# Reshaping a nanobody against an NTF2 family protein

The target is a nuclear transport factor 2 (NTF2) family protein from Tamlana: MNKLIENISDINDLILQGKILEAFDLYYDDNVVIQENNKEGCLGKSENRKQIKRFVEAITEFRSAKPLHVTIGERITMVEWQFDLLHKTRGALNIKKVIVQEWRNNKIIGERQYFGA

The starting nanobody: EVQLVESGGGLVQPGGSLRLSCAASGVTASTSIMGWFRQAPGKGREFVATHRNFPSGSRTNYADSVKGRFTISRDNAGNSVYLQMNSLRAEDTAVYYCLFMVVEESEQPRLYFYWGQGTQVTVSS

This is the structural model for those sequences.
């Protein structure tokens, strides 16, 4: 519990800084599965890193990131994020996203992201 | 209720120095992050520096644009944060906002996020 509290606080701090890839590298398990909405989950840290990097590189301005609600359970964390981003080809994007993360041995082993269009 | 009070902004010439302060009241915590973000006219709010204070240890982080010029520190009680800004440049001109991220430790822990009202820093000759 105490270490989980520190880890989720540190990830949120890194995301607030726009250091999304650093947060990923520090806290995600090599065999993590990340799933967006109802899409097929992506297995593995390496493949997920490629997808995250592609997304981050399309951001021309990281205008704000605001965690709205954070709940910390025994091995599950839930974070509601609001992002205001400037995208290379799509312009301003306002994204509300709920991120559910399962933790084991101080690493995220599974992540589910829920967001609308 | 928690309140954040920023101070120390002002007008300064390029190469000058300023020291920003932010005092938090109404809360105590063993796990917290305090820091500074800034917003220049027509831009989004940009990370400047954070200081995390965790039971496992403390750490500072800086934006690349301010490394070596700005120093973040906290008092011994941990409820005030400071930003020493040296070698100021025109591009440092912005409203600087204090952030206080604090964990309420309980059976159902929660993170709380507080922002100050901002203090203006203007760097011009």
């Amino acid at each position: 519990m105490n270490k989980l509290i520190e880890n989720i606080s540190d990830i949120n701090d890194l995301i607030l800084q726009g250091k999304i890839l650093e947060a990923f590298d520090l806290y995600y398990d090599d065999n993590v599965v990340i799933q967006e909405n109802n899409k097929e989950g992506c297995l593995g840290k390496s493949e997920n890193r490629k997808q995250i990097k592609r997304f981050v590189e399309a951001i021309t301005e990281f205008r704000s990131a605001k965690p709205l609600h954070v709940t910390i359970g025994e091995r599950i964390t839930m974070v509601e994020w609001q992002f205001d981003l400037l995208h290379k080809t799509r312009g301003a994007l306002n994204i509300k996203k709920v991120i559910v993360q399962e933790w084991r041995n101080n690493k995220i082993i599974g992540e589910r992201q829920y967001f609308g269009a | 209720e928690v309140q954040l009070v920023e101070s120390g902004g002002g007008l300064v010439q390029p190469g000058g120095s300023l020291r920003l302060s932010c005092a938090a009241s109404g809360v105590t915590a063993s796990t917290s992050i305090m820091g500074w973000f800034r917003q220049a006219p027509g831009k989004g709010r940009e990370f400047v520096a954070t200081h995390r204070n965790f039971p496992s240890g403390s750490r500072t982080n800086y934006a690349d644009s301010v490394k070596g010029r700005f120093t973040i520190s906290r008092d011994n009680a941990g409820n005030s944060v400071y930003l020493q800004m040296n070698s100021l440049r025109a591009e440092d001109t912005a409203v600087y906002y204090c952030l206080f991220m604090v964990v309420e430790e309980s059976e159902q822990p929660r993170l709380y996020f507080y922002w100050g009202q901002g203090t203006q820093v203007t760097v011009s000759s």

Numbering runs sequentially along each chain, without an antibody scheme. All three binder CDR loops meet the target helix bearing Ile5, Ser9 and the acidic Glu6, Asp10 and Asp13. CDR3 also covers target strand residues Pro67, Val70 and Ile72, while the framework reaches target Leu16, Gln17 and Glu61.

All structures and binding outcomes here are computed, not measured. Each step modifies the parent sequence, the best design so far.

## 1. Thr50Ser and Ser56Glu

Binder Thr50 hydrogen-bonds to target Asp13 and Gln17, and binder Ser56 to target Glu6. What happens when both change?

Result: The design ranks far worse, with no reliable pose. Placing a carboxylate beside target Glu6 may contribute.

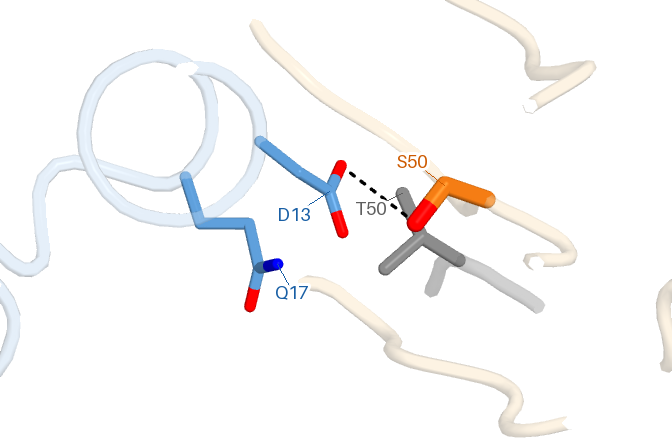
Thr50Ser, old side chain gray and new orange, with target Asp13 and Gln17 in blue. Throughout, dashed lines are the polar contacts of just the one model drawn; the text follows the consensus of the predictions, so the two can differ.

## 2. Pro55Glu

Binder Pro55 rests against target Glu6. How does glutamate fare there?

Result: The modelled interaction gets stronger, and the replacement is kept. Glu55 hydrogen-bonds to target Met1's backbone and, through its own backbone, to target Glu6. Proline lacks an amide hydrogen, so replacing it plausibly supplies a donor.

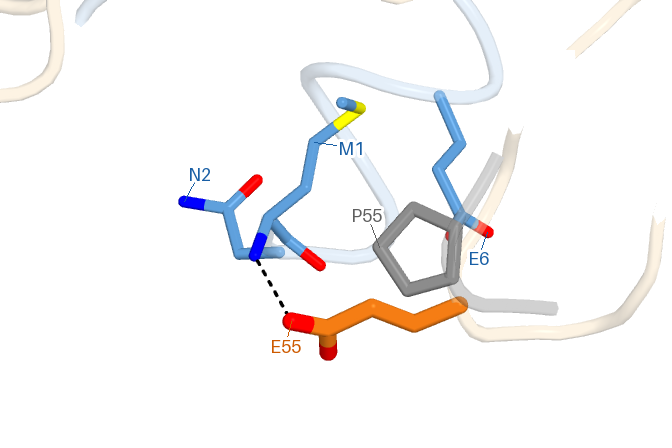
Pro55Glu with target Met1, Asn2 and Glu6.

## 3. Thr50Arg and Phe54Leu

Binder Thr50 bonds to target Asp13, while binder Phe54 covers target Glu6, Ser9 and Asp10. Do arginine and leucine suit this acidic surface?

Result: The pair is far less likely to bind, by the model. No dependable pose emerges; arginine may be too bulky despite its complementary charge.

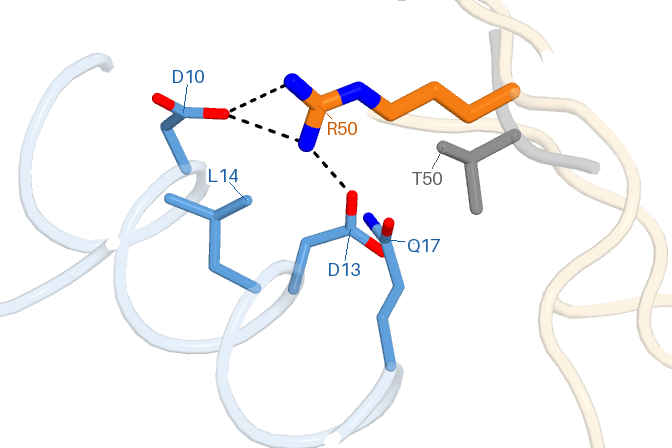
Thr50Arg with target Asp10, Asp13, Leu14 and Gln17.

## 4. Ile33Val and Phe113Leu

Binder Ile33 touches target Ser9 and Asp13; binder Phe113 touches target Asn12, Leu16, Pro67 and Val70. What does shrinking both do?

Result: It is expected to reduce affinity greatly. Lost packing is possible, but the pose is too uncertain to tell.

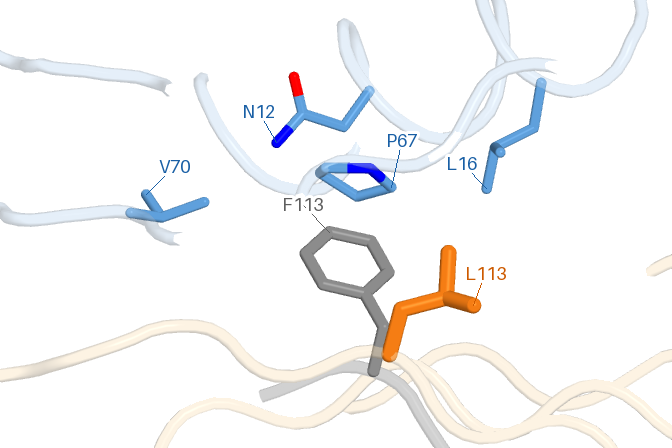
Phe113Leu with target Asn12, Leu16, Pro67 and Val70.

## 5. Phe54Val

Binder Phe54 lies across target Glu6, Ser9 and Asp10. Can valine take its place?

Result: The modelled interaction gets much weaker. Val54 makes no lasting contact, and binder Ser32, Ile33 and Thr50 each lose some packing. Valine apparently gives up the ring's contacts without adequate compensation.

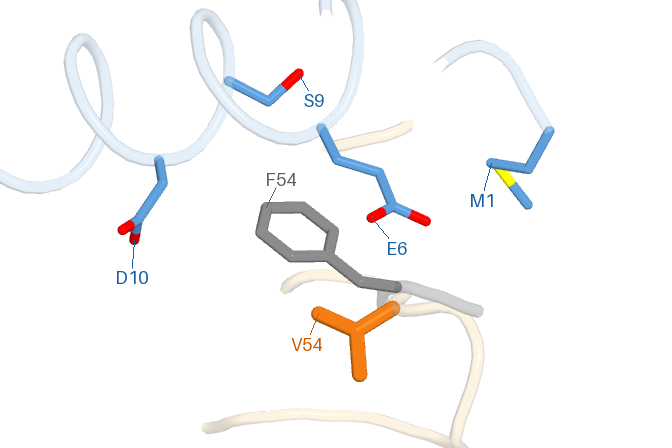
Phe54Val with target Glu6, Ser9 and Asp10.

## 6. Glu55Tyr and Pro109Ser

Binder Glu55 bonds to target Met1 and Glu6; binder Pro109 meets target Ile5 and Ile72. How do tyrosine and serine compare?

Result: They rank worse. Ser109 preserves proline's contacts, but Tyr55 only grazes the target, and binder Ser56 loses its bonds to target Glu6. That suggests trouble in CDR2.

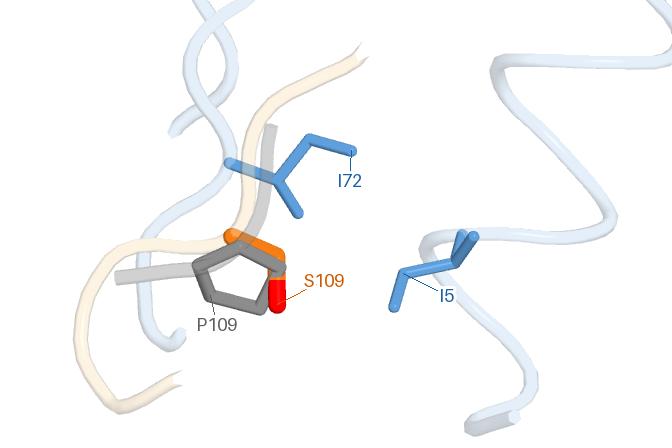
Pro109Ser with target Ile5 and Ile72.

## 7. Leu99Arg and Arg110Pro

Binder Leu99 and Arg110 merely brush target Leu16 and Val70, respectively. Does replacing them matter?

Result: The variant ranks far worse and cannot be placed confidently. A partly buried charge or proline's constrained backbone might distort CDR3.

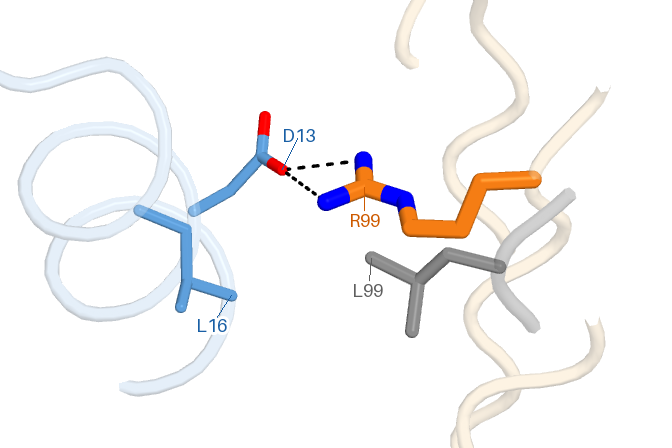
Leu99Arg with target Asp13 and Leu16.

## 8. Phe54Leu and Leu111Phe

Binder Phe54 covers the target helix, and binder Leu111 sits between target Ser9 and Val70. What if they trade side chains?

Result: Binding becomes far less likely, by the model. Without a trustworthy pose, contacts cannot explain why.

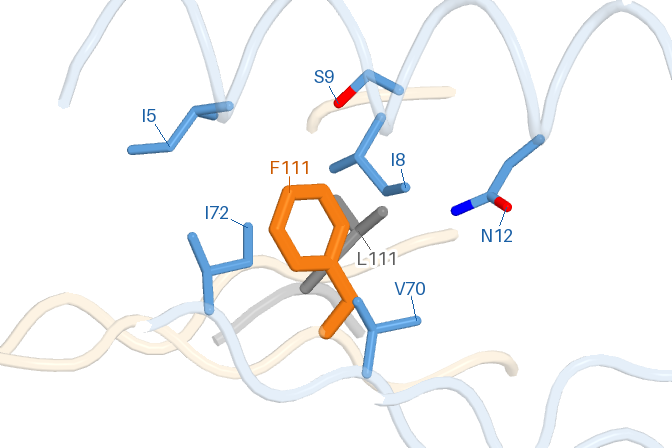
Leu111Phe with target Ile5, Ile8, Ser9, Val70 and Ile72.

## 9. Phe54Tyr, Leu99Ala and Met101Ala

Binder Phe54 and Met101 both touch target Ser9 and nearby acids; binder Leu99 skims target Leu16. What follows from adding a hydroxyl and trimming two side chains?

Result: The modelled interaction weakens sharply, leaving no convincing pose. The alanines may leave cavities, though no replacement is isolated.

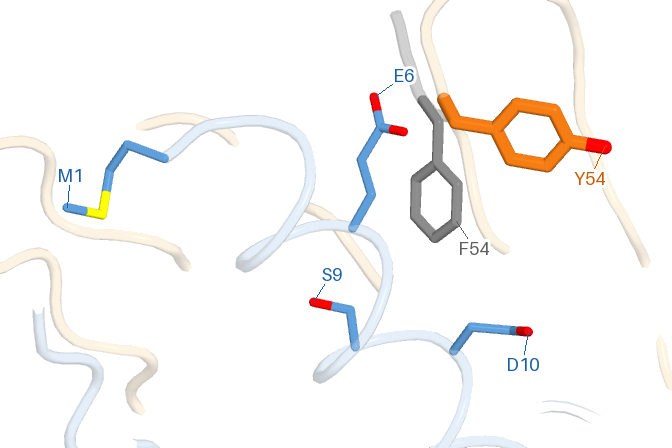
Phe54Tyr with target Glu6, Ser9 and Asp10.

## 10. Ser32Leu and Phe113Tyr

Binder Ser32 touches target Met1 and bonds to target Ser9. Binder Phe113 spans target Asn12, Leu16, Pro67 and Val70. What if one position loses a hydroxyl and the other gains one?

Result: The pair is expected to enhance affinity and joins the parent sequence. Leu32 retains only target Met1. Tyr113 touches target Pro67 and hydrogen-bonds to target Asn12, while binder Leu111 gains a backbone bond with target Val70. These bonds may outweigh the lost contacts.

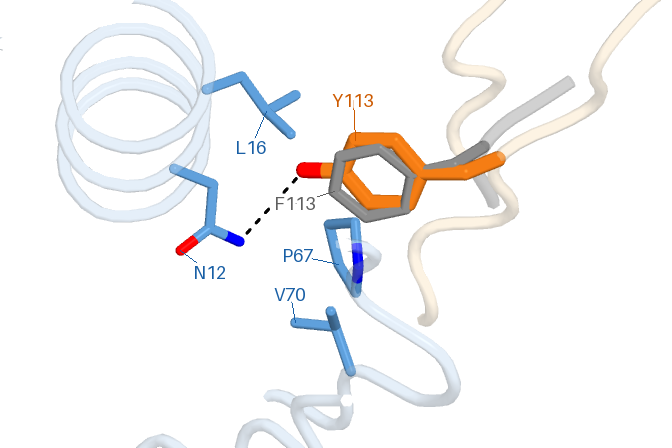
Phe113Tyr with target Asn12, Leu16, Pro67 and Val70.

## 11. Gln108Ile

Binder Gln108 scarcely reaches target Ile72 and Gly73. Does a hydrophobic side chain make a difference?

Result: It ranks about the same, so the parent sequence stays. Ile108 only brushes target Ile72, probably too lightly to matter.

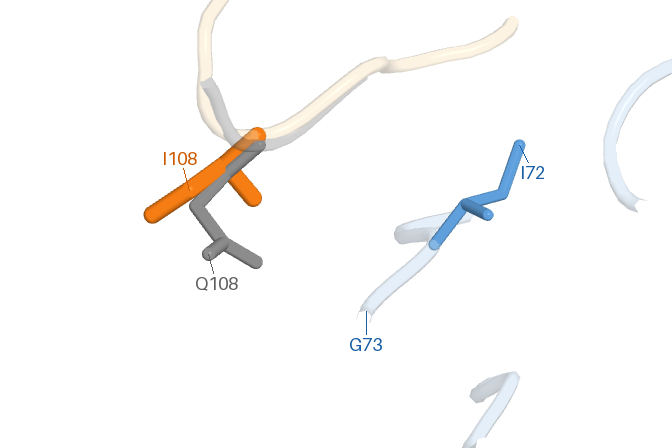
Gln108Ile with target Ile72 and Gly73.

## 12. Leu32Val and Pro109Tyr

Binder Leu32 contacts target Met1, and binder Pro109 contacts target Ile5 and Ile72. What comes of shrinking the first and enlarging the second?

Result: The design is less likely to bind, by the model. Both positions keep their partners, so the contacts offer no clear explanation.

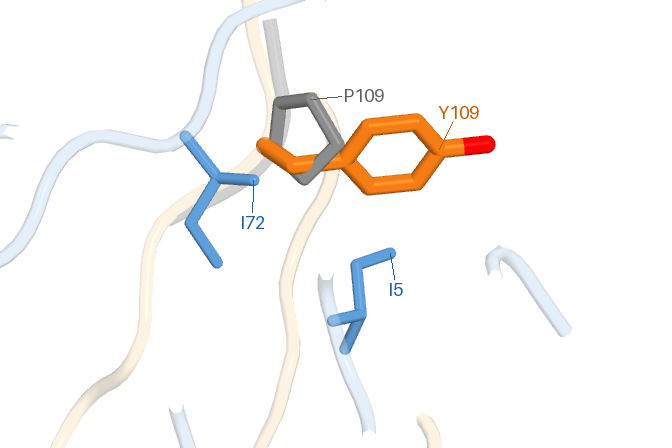
Pro109Tyr with target Ile5 and Ile72.

## 13. Leu111Phe and Tyr113Phe

Binder Leu111 pairs backbones with target Val70, and binder Tyr113 bonds to target Asn12. How do two phenylalanines fare?

Result: The modelled interaction gets weaker. Phe111 reaches target Ile5 and Ile8, but both bonds disappear, as does binder Pro109's backbone bond with target Ile72. The added bulk may pry CDR3 from the strand.

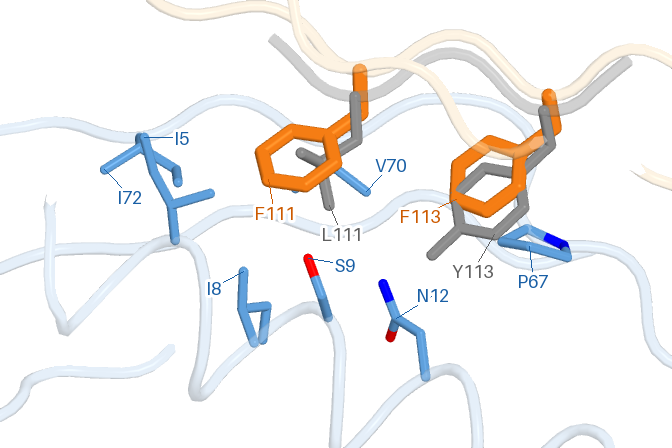
Leu111Phe and Tyr113Phe with target Ile8, Asn12, Val70 and Ile72.

## 14. Ile33Thr and Phe54Asp

Binder Ile33 and Phe54 together cover target Glu6, Ser9, Asp10 and Asp13. What happens when both turn polar?

Result: The design ranks better and becomes the parent sequence. Thr33 hydrogen-bonds to target Asp13 as binder Thr50 lets go. Binder Arg52 loses its salt bridge to target Asp10 but bonds to target Ser9 and Glu6's backbone. This rearrangement may offset Asp54's like charge beside target Glu6.

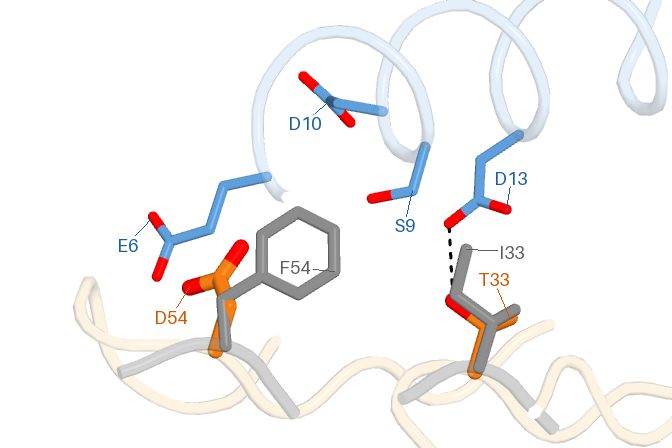
Ile33Thr and Phe54Asp with target Glu6, Ser9, Asp10 and Asp13.

## 15. Arg52Asn and Arg59Tyr

Binder Arg52 and Arg59 now form salt bridges with target Asp13 and Asp10, respectively. Can neutral polar residues serve instead?

Result: The change is expected to reduce affinity greatly. Both newcomers hardly reach those aspartates, suggesting that arginine's charge and length matter.

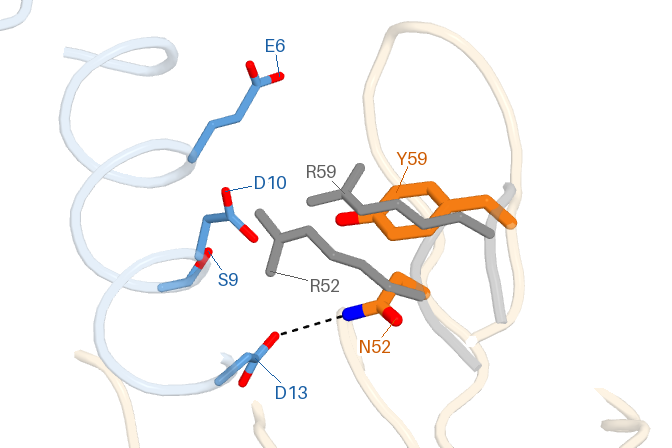
Arg52Asn and Arg59Tyr with target Glu6, Ser9, Asp10 and Asp13.

## 16. Glu55Ser, Gln108Ile and Pro109Val

Binder Glu55 bonds to target Met1 and Glu6 but sits near the latter's charge. Binder Gln108 grazes target Ile72, and binder Pro109 rests on target Ile5 and Ile72. What do these replacements do together?

Result: The design is more likely to bind, by the model, and all three are kept. Ser55 bonds to target Glu6 through backbone and side chain, plausibly relieving repulsion. Val109 keeps the packing and restores a backbone bond with target Ile72 that the parent sequence lacks. Ile108 remains peripheral.

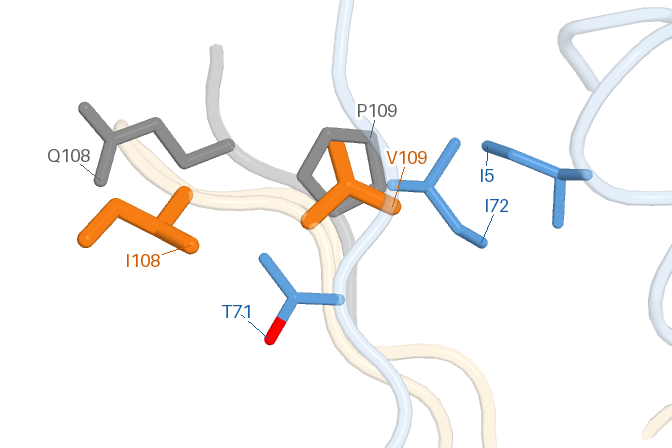
Pro109Val and Gln108Ile with target Ile5, Thr71 and Ile72.

## What this target wants

Step 16 gives the best design, ranking far better than the start, with a confidently predicted interface: EVQLVESGGGLVQPGGSLRLSCAASGVTASTLTMGWFRQAPGKGREFVATHRNDSSGSRTNYADSVKGRFTISRDNAGNSVYLQMNSLRAEDTAVYYCLFMVVEESEIVRLYYYWGQGTQVTVSS

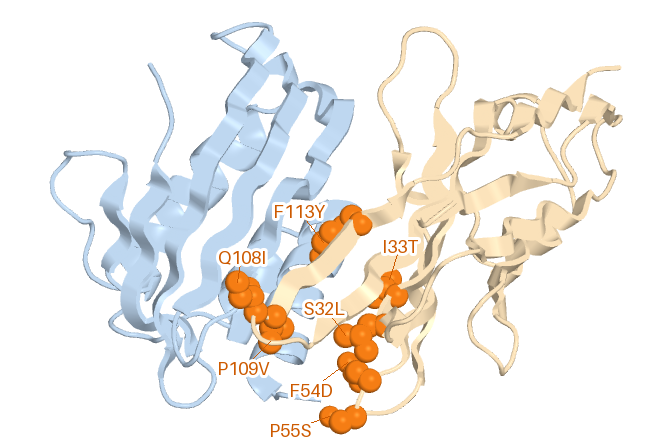
The final complex, target pale blue and binder pale orange, with side chains changed from the start as orange spheres.

This design carries Ser32Leu, Ile33Thr, Phe54Asp, Pro55Ser, Gln108Ile, Pro109Val and Phe113Tyr. They arrive in groups, so individual credit is uncertain.

Along the acidic helix, the predictions favor positive charges and hydrogen-bond donors: binder Arg52 and Arg59 for target Asp13 and Asp10, and small hydroxyl residues at binder positions 33 and 55 for target Asp13 and Glu6. Along the strand, they favor aliphatic binder Val109 and Leu111, pairing backbones with target Ile72 and Val70. Binder Tyr113 bonds to target Asn12, while framework Phe37 and Phe47 cover target Leu16 and Gln17.

The predictions disfavor valine at binder position 54, although aspartate is accepted alongside Thr33. On the evidence of combined replacements, they also discourage removing both arginines or placing aromatic rings at binder positions 55, 109 and 111.